The binder covers a patch of the target where β-strands, bearing aliphatic side chains and a few polar ones, run beside a partly hydrophobic helical surface. The target is a ferrous iron transporter FeoA-like domain-containing protein, and the binder is a 118-residue nanobody. Every structure and binding effect described here is computed, not measured.

Target sequence: MTLDLAVRGQKIEVVKIPDANIRAQAIRLGIYEGAQLICSEKLPAGPIILQNRMQEIAIGRNLAKKISIKAV

Starting nanobody: ELQLVESGGGLVQAGGSLTVSCAASGFTLGNYLMHWSRQAPGKERELVATINSGGNIYYADTVKGRFTISRDNAKNTLYLQMNSLKPEDTAMYYCARIGYLGRGYSYWGQGTQVTVSG

Structure prediction before any mutation:
Amino acid sequence: MTLDLAVRGQKIEVVKIPDANIRAQAIRLGIYEGAQLICSEKLPAGPIILQNRMQEIAIGRNLAKKISIKAV
Amino acid sequence: ELQLVESGGGLVQAGGSLTVSCAASGFTLGNYLMHWSRQAPGKERELVATINSGGNIYYADTVKGRFTISRDNAKNTLYLQMNSLKPEDTAMYYCARIGYLGRGYSYWGQGTQVTVSG
């Protein structure tokens, strides 16, 4: 499934991040293929907020549709 | 220099009200996704309320109907008005500018303590 379909509070594993530049930035935030994260919030008509330890980052819905995940 | 400084926390009785503030410097607050999060001792950090650059607002279910996020762009300040406070609302409250993946990082303040007794 894709990240835009995650629900609030869901623990997910990142399967694929297609853009190399996005993948490189994401690694610095602990967001990489195989990483386990929590979808901490899903804003209506807005971004998805991912939580990793003490960090939170917004992911726009267009990008979230391109990121493959699986439920954990 | 980018700074977020929270203030206005304190001790309040259950059922009471309190407003916390976050003064931003080094950027224009109204152009960014801003939120309040909180962390109680022994618990994970929880998103409380969010306001985006377009003024769209979201609340966590646990505070919906009791808390109001707002901003004053002239003062470059974010607010969280908390009504009908419960002991479960006791936490350190953090202001944040939330970054979008691919465009930047998130920045956090040091927090302001809110303690609800009774």
């Amino acid at each position: 499934m894709t990240l835009d379909l995650a629900v609030r509070g869901q623990k997910i594993e990142v399967v694929k991040i297609p853009d190399a530049n996005i993948r490189a930035q994401a690694i610095r935030l602990g967001i990489y293929e195989g990483a386990q994260l929590i979808c901490s919030e899903k804003l209506p008509a807005g971004p998805i907020i991912l939580q990793n330890r003490m960090q939170e980052i917004a992911i726009g819905r267009n990008l979230a549709k391109k990121i493959s995940i699986k439920a954990v | 220099e980018l700074q977020l400084v929270e203030s206005g926390g304190g001790l309040v009785q259950a059922g009471g009200s309190l407003t916390v503030s976050c003064a931003a410097s080094g950027f224009t607050l109204g152009n960014y996704l801003m939120h309040w999060s909180r962390q109680a001792p022994g618990k994970e950090r929880e998103l409380v309320a969010t306001i985006n650059s377009g003024g769209n607002i979201y609340y966590a279910d646990t505070v919906k109907g009791r808390f109001t996020i707002s901003r004053d762009n002239a003062k470059n300040t974010l607010y969280l008005q908390m009504n009908s406070l419960k002991p479960e609302d006791t936490a350190m409250y953090y202001c944040a500018r939330i970054g979008y993946l691919g465009r930047g990082y998130s920045y956090w303040g040091q927090g302001t303590q809110v303690t609800v007794s009774g």

Numbering is sequential along each chain and follows no antibody scheme. At the start, the binder's CDR3 makes most of the contacts: Gly99 and Leu101 pair backbone to backbone with target Ala58, and Ser106 hydrogen-bonds to the backbone of target Glu56. Binder Arg45, in the framework, forms a salt bridge with that glutamate. Each trial mutates the incumbent, the best design so far.

Trial 1 tests Y58L+I98F, and predicted binding is greatly diminished. In the incumbent, CDR2's Tyr58 rests on target Leu43 and Pro44, while binder Ile98 lies against target Ile57 and Ala58. Both replacements are hydrophobic but differently shaped. The variant cannot be placed reliably on the target, so its contacts are unknown.

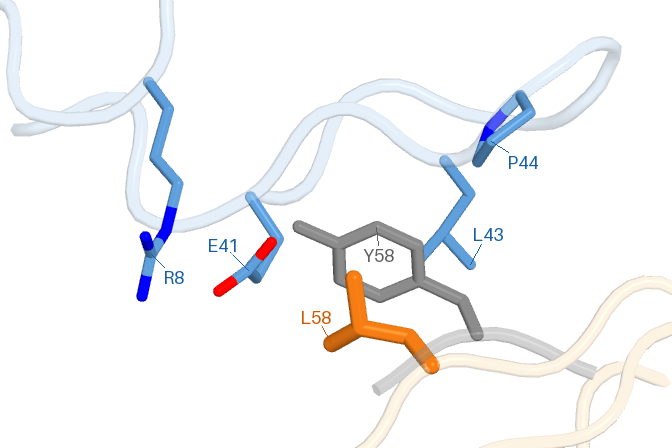
Y58L is shown near target Glu41, Leu43 and Pro44, with the old side chain gray, the new one orange and target residues blue. The close-ups each come from a single predicted structure, whose polar contacts are dashed; the text goes by what most predictions agree on, which may be fewer bonds.

Trial 2, Y100W+R103T+S106V, gives a large predicted affinity loss. Binder Tyr100 normally covers target Pro47, Ala58 and Gly60, whereas binder Arg103 only grazes target Gln25. No dependable complex emerges. Valine lacks the hydroxyl that binder Ser106 offers the target backbone, which is one plausible cost.

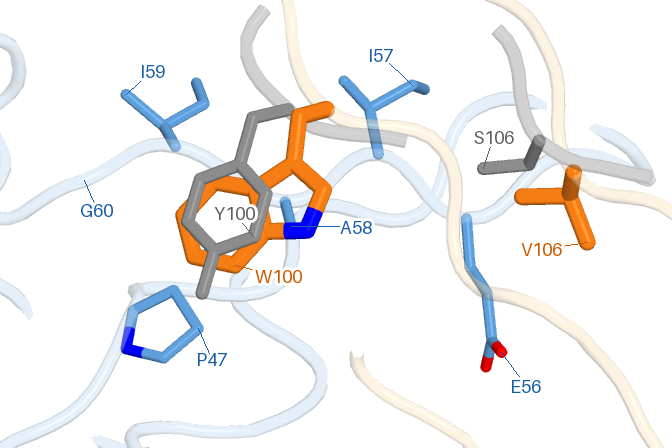
Y100W and S106V are shown with target Pro47 and Glu56 through Gly60.

In trial 3, Y58K+L101Y+G102T seems, by prediction, to strongly disfavor complex formation relative to the incumbent. Binder Leu101 sits among target Ile22, Gln25, Ala26, Ile59 and Leu63, a mostly nonpolar niche that tyrosine may overfill. With three mutations and no trustworthy placement, that remains a guess.

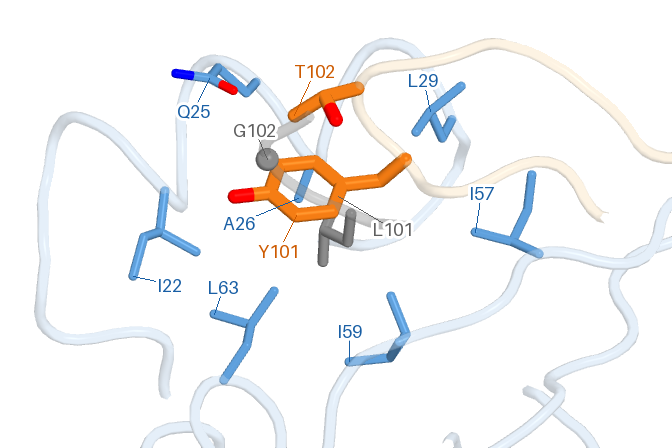
L101Y and G102T appear near target Ile22, Gln25, Ala26, Ile59 and Leu63.

For trial 4, modeling suggests that G102A+S106D loosens binding considerably. The backbone of binder Gly102 hydrogen-bonds to target Gln25, and alanine narrows its conformational options. Aspartate at binder position 106 would bring negative charge near target Glu56. Repulsion is plausible, although the variant's binding geometry is unresolved.

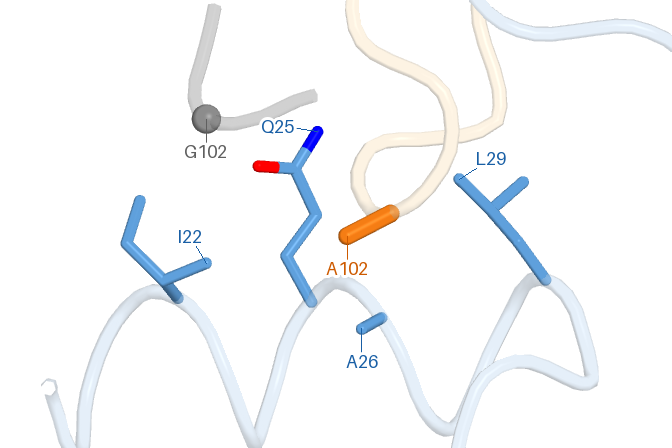
G102A is laid onto the earlier design's pose beside target Ile22, Gln25, Ala26 and Leu29.

Trial 5 tests L33Y+Y100V+G102S, and predicted binding falls sharply. CDR1's Leu33, which lightly brushes target Leu43, Pro47, Ile49 and Ala58, grows larger, while binder position 100 loses its ring. No reliable arrangement is found to explain the result, and the starting design remains the incumbent.

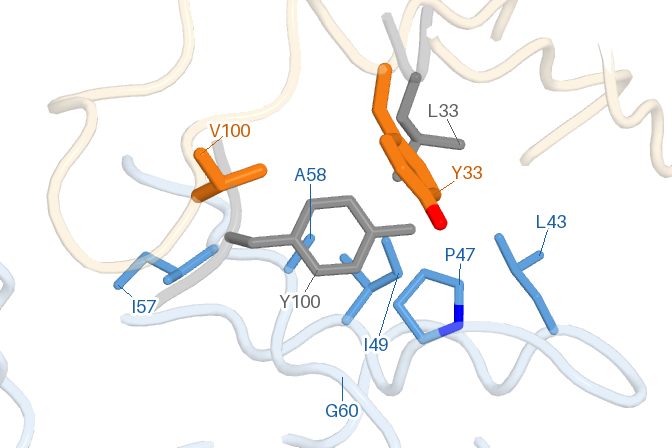
Y100V and L33Y are shown with target Leu43, Pro47, Ile49 and Ala58.

Trial 6, I98W+G102S+Y105P, gives a predicted affinity gain and becomes the incumbent. Where isoleucine meets target Ile57 and Ala58, binder Trp98 spreads over target Leu43, Ile49 and Glu56 and hydrogen-bonds to that glutamate. An indole offers both a broad nonpolar face and an NH donor, which probably suits this mixed surface. Binder Ser106 also gains a backbone hydrogen bond to target Gln55, and binder Leu33 settles against target Pro47.

Other contacts go. Binder positions 102 and 105 give up their hydrogen bonds to target Gln25 and Arg28, respectively. Binder Asp61 loses its salt bridge to target Arg8, and binder Tyr100 lifts off target Pro47 and Gly60. Tryptophan is a likely contributor to the gain, but it is not isolated here.

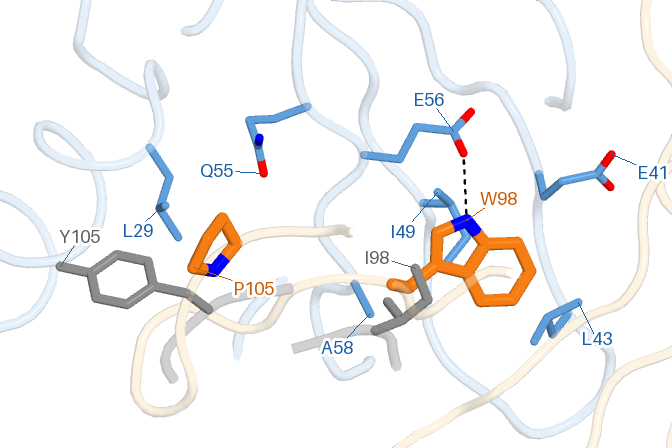
I98W and Y105P appear with target Leu29, Leu43, Ile49, Gln55 and Glu56.

In trial 7, L33V+P105H is predicted to disfavor complex formation relative to the incumbent. The shorter binder Val33 loses target Pro47 and only skims target Leu43, while binder His105, like the proline, hardly reaches target Leu29. Binder Ser106 loses its backbone bond to target Gln55. These losses apparently outweigh binder Tyr100's return to target Pro47.

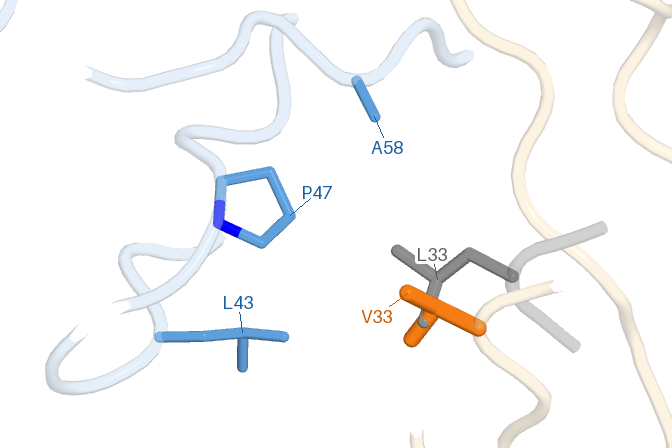
L33V is shown beside target Leu43, Pro47 and Ala58.

For trial 8, modeling suggests that Y58F+G99H+S106I greatly loosens binding. In the incumbent, Gly99 pairs with the backbone of target Glu56 and Ala58, and binder Ser106 hydrogen-bonds to target Gln55 and Glu56. Added bulk may disrupt this close approach, and binder positions 58 and 106 both lose hydroxyls. The variant has no credible docked structure to check.

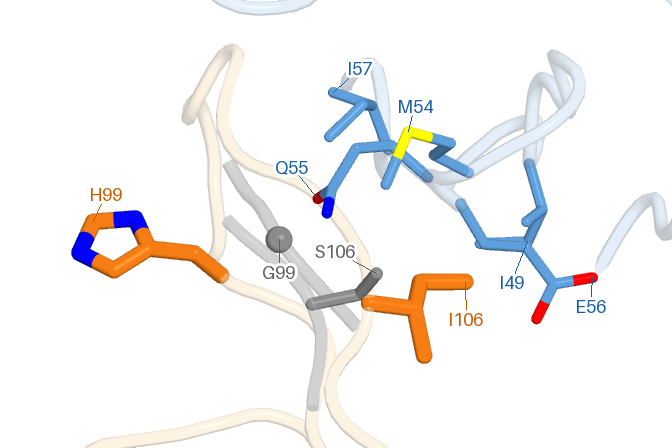
S106I and G99H are laid onto the earlier design's pose near target Met54 through Ile57.

Trial 9 tests I57K+Y100E, and predicted binding is enhanced, so both mutations carry forward. CDR2 position 57 has no lasting target contact before or after. Binder Glu100 trades tyrosine's packing against target Ala58 for glancing contacts with target Leu29, Ile57 and Ala58, and binder Leu33 eases off target Pro47. The contacts do not explain the gain.

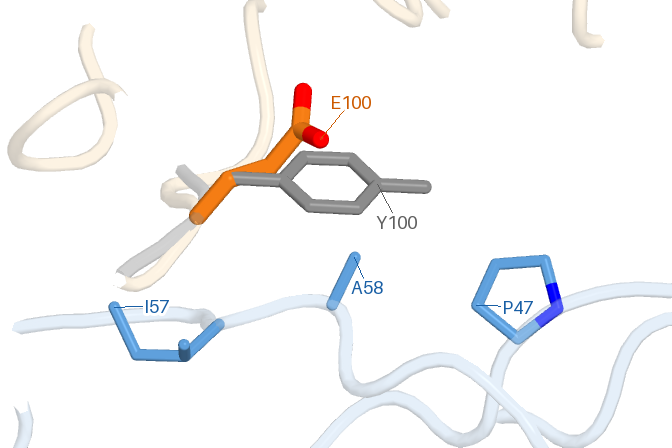
Y100E appears with target Pro47, Ile57 and Ala58.

Trial 10, G99R+E100F+S106A, gives a large predicted affinity loss. It puts a long side chain where binder Gly99 meets the target strand, places a ring at lightly engaged binder position 100, and removes binder Ser106's hydroxyl. Disturbed hydrogen bonding is a reasonable inference, but the complex is too uncertain to show it.

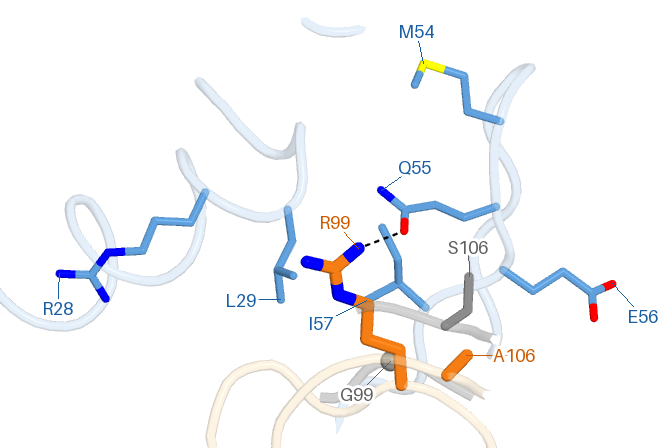
G99R and S106A are shown near target Arg28, Leu29, Gln55 and Glu56.

In trial 11, R103K+P105Y is predicted to favor complex formation relative to the incumbent, and both mutations are kept. Neither arginine nor lysine at binder position 103 holds a target contact. Binder Pro105 by now rests on target Leu29, and the restored tyrosine covers both target Leu29 and Gln55. Its greater reach may help, although the lysine could also contribute.

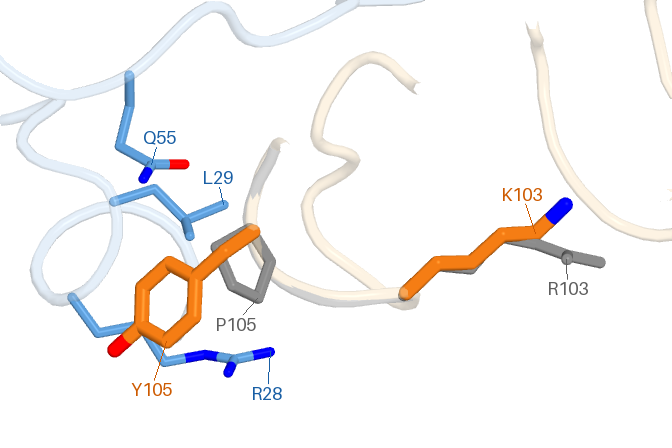
P105Y and R103K appear with target Arg28, Leu29 and Gln55.

For trial 12, the modeled complex suggests that W98I+S106A loosens binding severely. Binder Ile98 contacts target Ile49 and Glu56 through Ala58, but misses target Leu43 and cannot donate the indole's hydrogen bond. Binder Ala106 keeps the backbone bond to target Gln55 while losing those made by the hydroxyl. A new bond from binder His35 to target Glu56 does not appear to compensate.

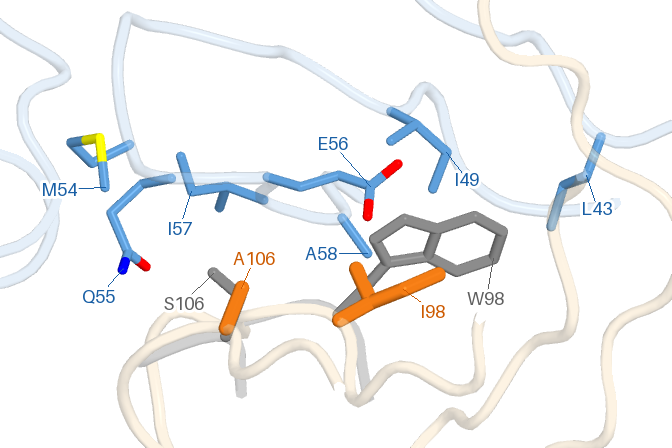
W98I and S106A are shown with target Leu43, Ile49, Gln55 and Glu56.

Trial 13 tests W98I+G99T, and predicted binding is much diminished. The binder loses the indole that spans target Leu43, Ile49 and Glu56, and its strand-pairing glycine becomes β-branched. Either change could matter, and no convincing bound structure is available to separate them.

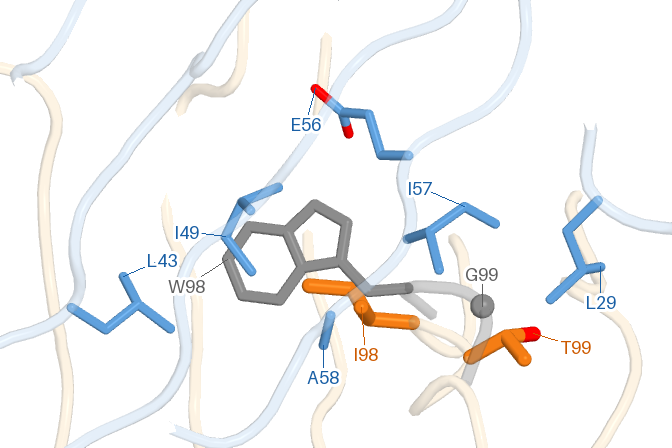
W98I and G99T appear near target Leu43, Ile49, Glu56 and Ala58.

Trial 14, W98V+S102L, gives a large predicted affinity loss. Binder Val98 lies along target Glu56 through Ala58, without tryptophan's hydrogen bond or its reach to target Leu43 and Ile49. Binder Leu102 presses on target Gln25 more fully than serine does, and binder His35 engages target Glu56, yet these additions seem a poor exchange for the indole.

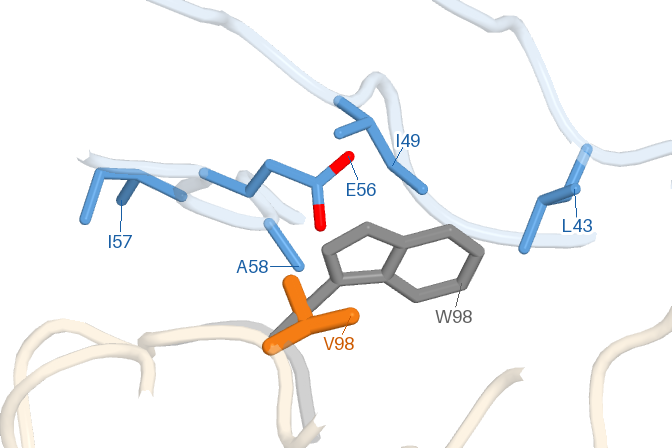
W98V is shown with target Leu43, Ile49 and Glu56 through Ala58.

In trial 15, L33V+W98L+E100Y is predicted to disfavor complex formation relative to the incumbent. Binder Val33 falls out of contact, and binder Leu98 retains target Ile49 but loses target Leu43 and the bond to target Glu56. Binder Tyr100 lies against target Pro47 and Ala58, and binder Tyr58 gains a bond to target Glu41. However, binder Gly99 and Ser106 lose bonds to target Glu56 and Gln55, respectively, suggesting a weaker hold on the strand.

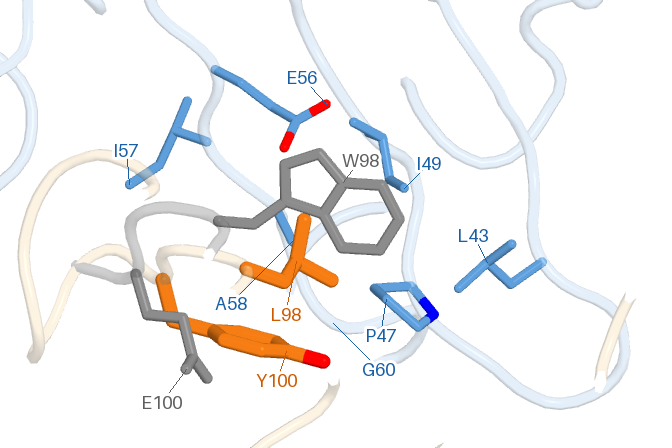
W98L and E100Y appear with target Leu43, Pro47, Ile49, Glu56 and Ala58.

For trial 16, the modeled complex suggests that G99R+E100F+S102D greatly loosens binding. Each new side chain finds a partner: binder Arg99 meets target Leu29, binder Phe100 meets target Pro47 and Ala58, and binder Asp102 meets target Leu63. But the backbone bond from binder position 99 to target Glu56 disappears, as does binder Tyr105's packing. The loop appears to shift at the expense of established contacts.

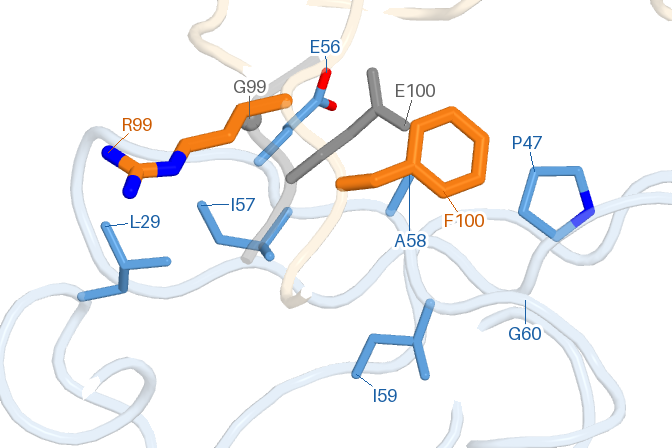
G99R and E100F are shown near target Leu29, Pro47 and Glu56 through Gly60.

Trial 17 tests W98L+S102Y, and predicted binding drops steeply. Binder Tyr102 goes beyond serine's faint contact, leaning on target Gln25 and hydrogen-bonding to target Asn21. Binder Leu98 again lacks the contact with target Leu43 and the bond to target Glu56, and binder His35 again bonds to that glutamate. Losing the indole probably costs more than these contacts return, though the tyrosine may carry its own penalty.

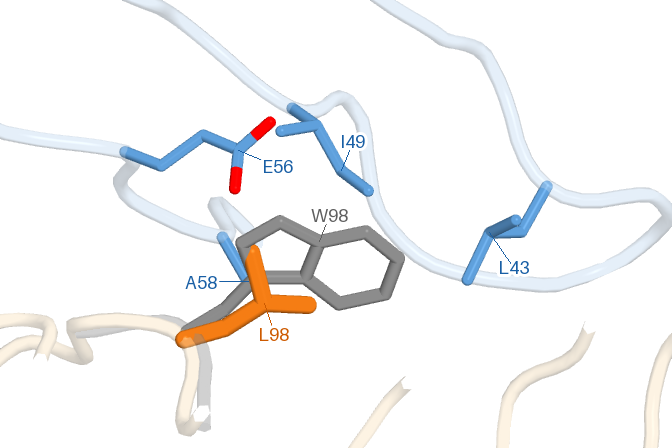
W98L appears beside target Leu43, Ile49, Glu56 and Ala58.

The best design overall comes from trial 11. It carries I57K+I98W+Y100E+G102S+R103K, with binder position 105 back at its original tyrosine. It is predicted to bind far better than the start, through a confidently modeled interface.

Final nanobody: ELQLVESGGGLVQAGGSLTVSCAASGFTLGNYLMHWSRQAPGKERELVATINSGGNKYYADTVKGRFTISRDNAKNTLYLQMNSLKPEDTAMYYCARWGELSKGYSYWGQGTQVTVSG

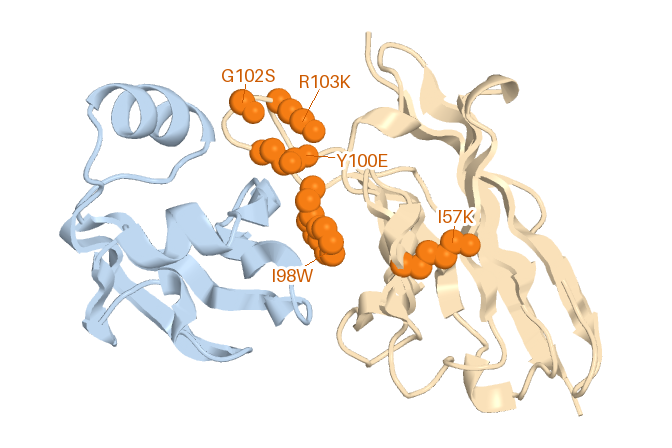
The final complex shows the target in pale blue and the binder in pale orange, with side chains that differ from the start as orange spheres.

The predictions favor a binder whose CDR3 grips the target strand from Gln55 to Ala58. That means tryptophan at binder position 98, covering target Leu43 and Ile49 while bonding to target Glu56; glycine at binder position 99, for close backbone pairing; and serine's small hydroxyl side chain at binder position 106. Around this core, aliphatic binder Leu101 and aromatic binder Tyr105 cover the helical surface, binder Tyr58 rests on target Leu43 and Pro44, and binder Arg45, never varied, supplies a countercharge to target Glu56. Binder positions 57, 100, 102 and 103 accommodate polar or charged residues while making little or no contact.

The predictions argue against aliphatic replacements for binder Trp98, added bulk at binder Gly99 and loss of binder Ser106, even when new contacts appear elsewhere. Because every trial combines mutations, these preferences are inferred from recurring patterns, and no single substitution is isolated.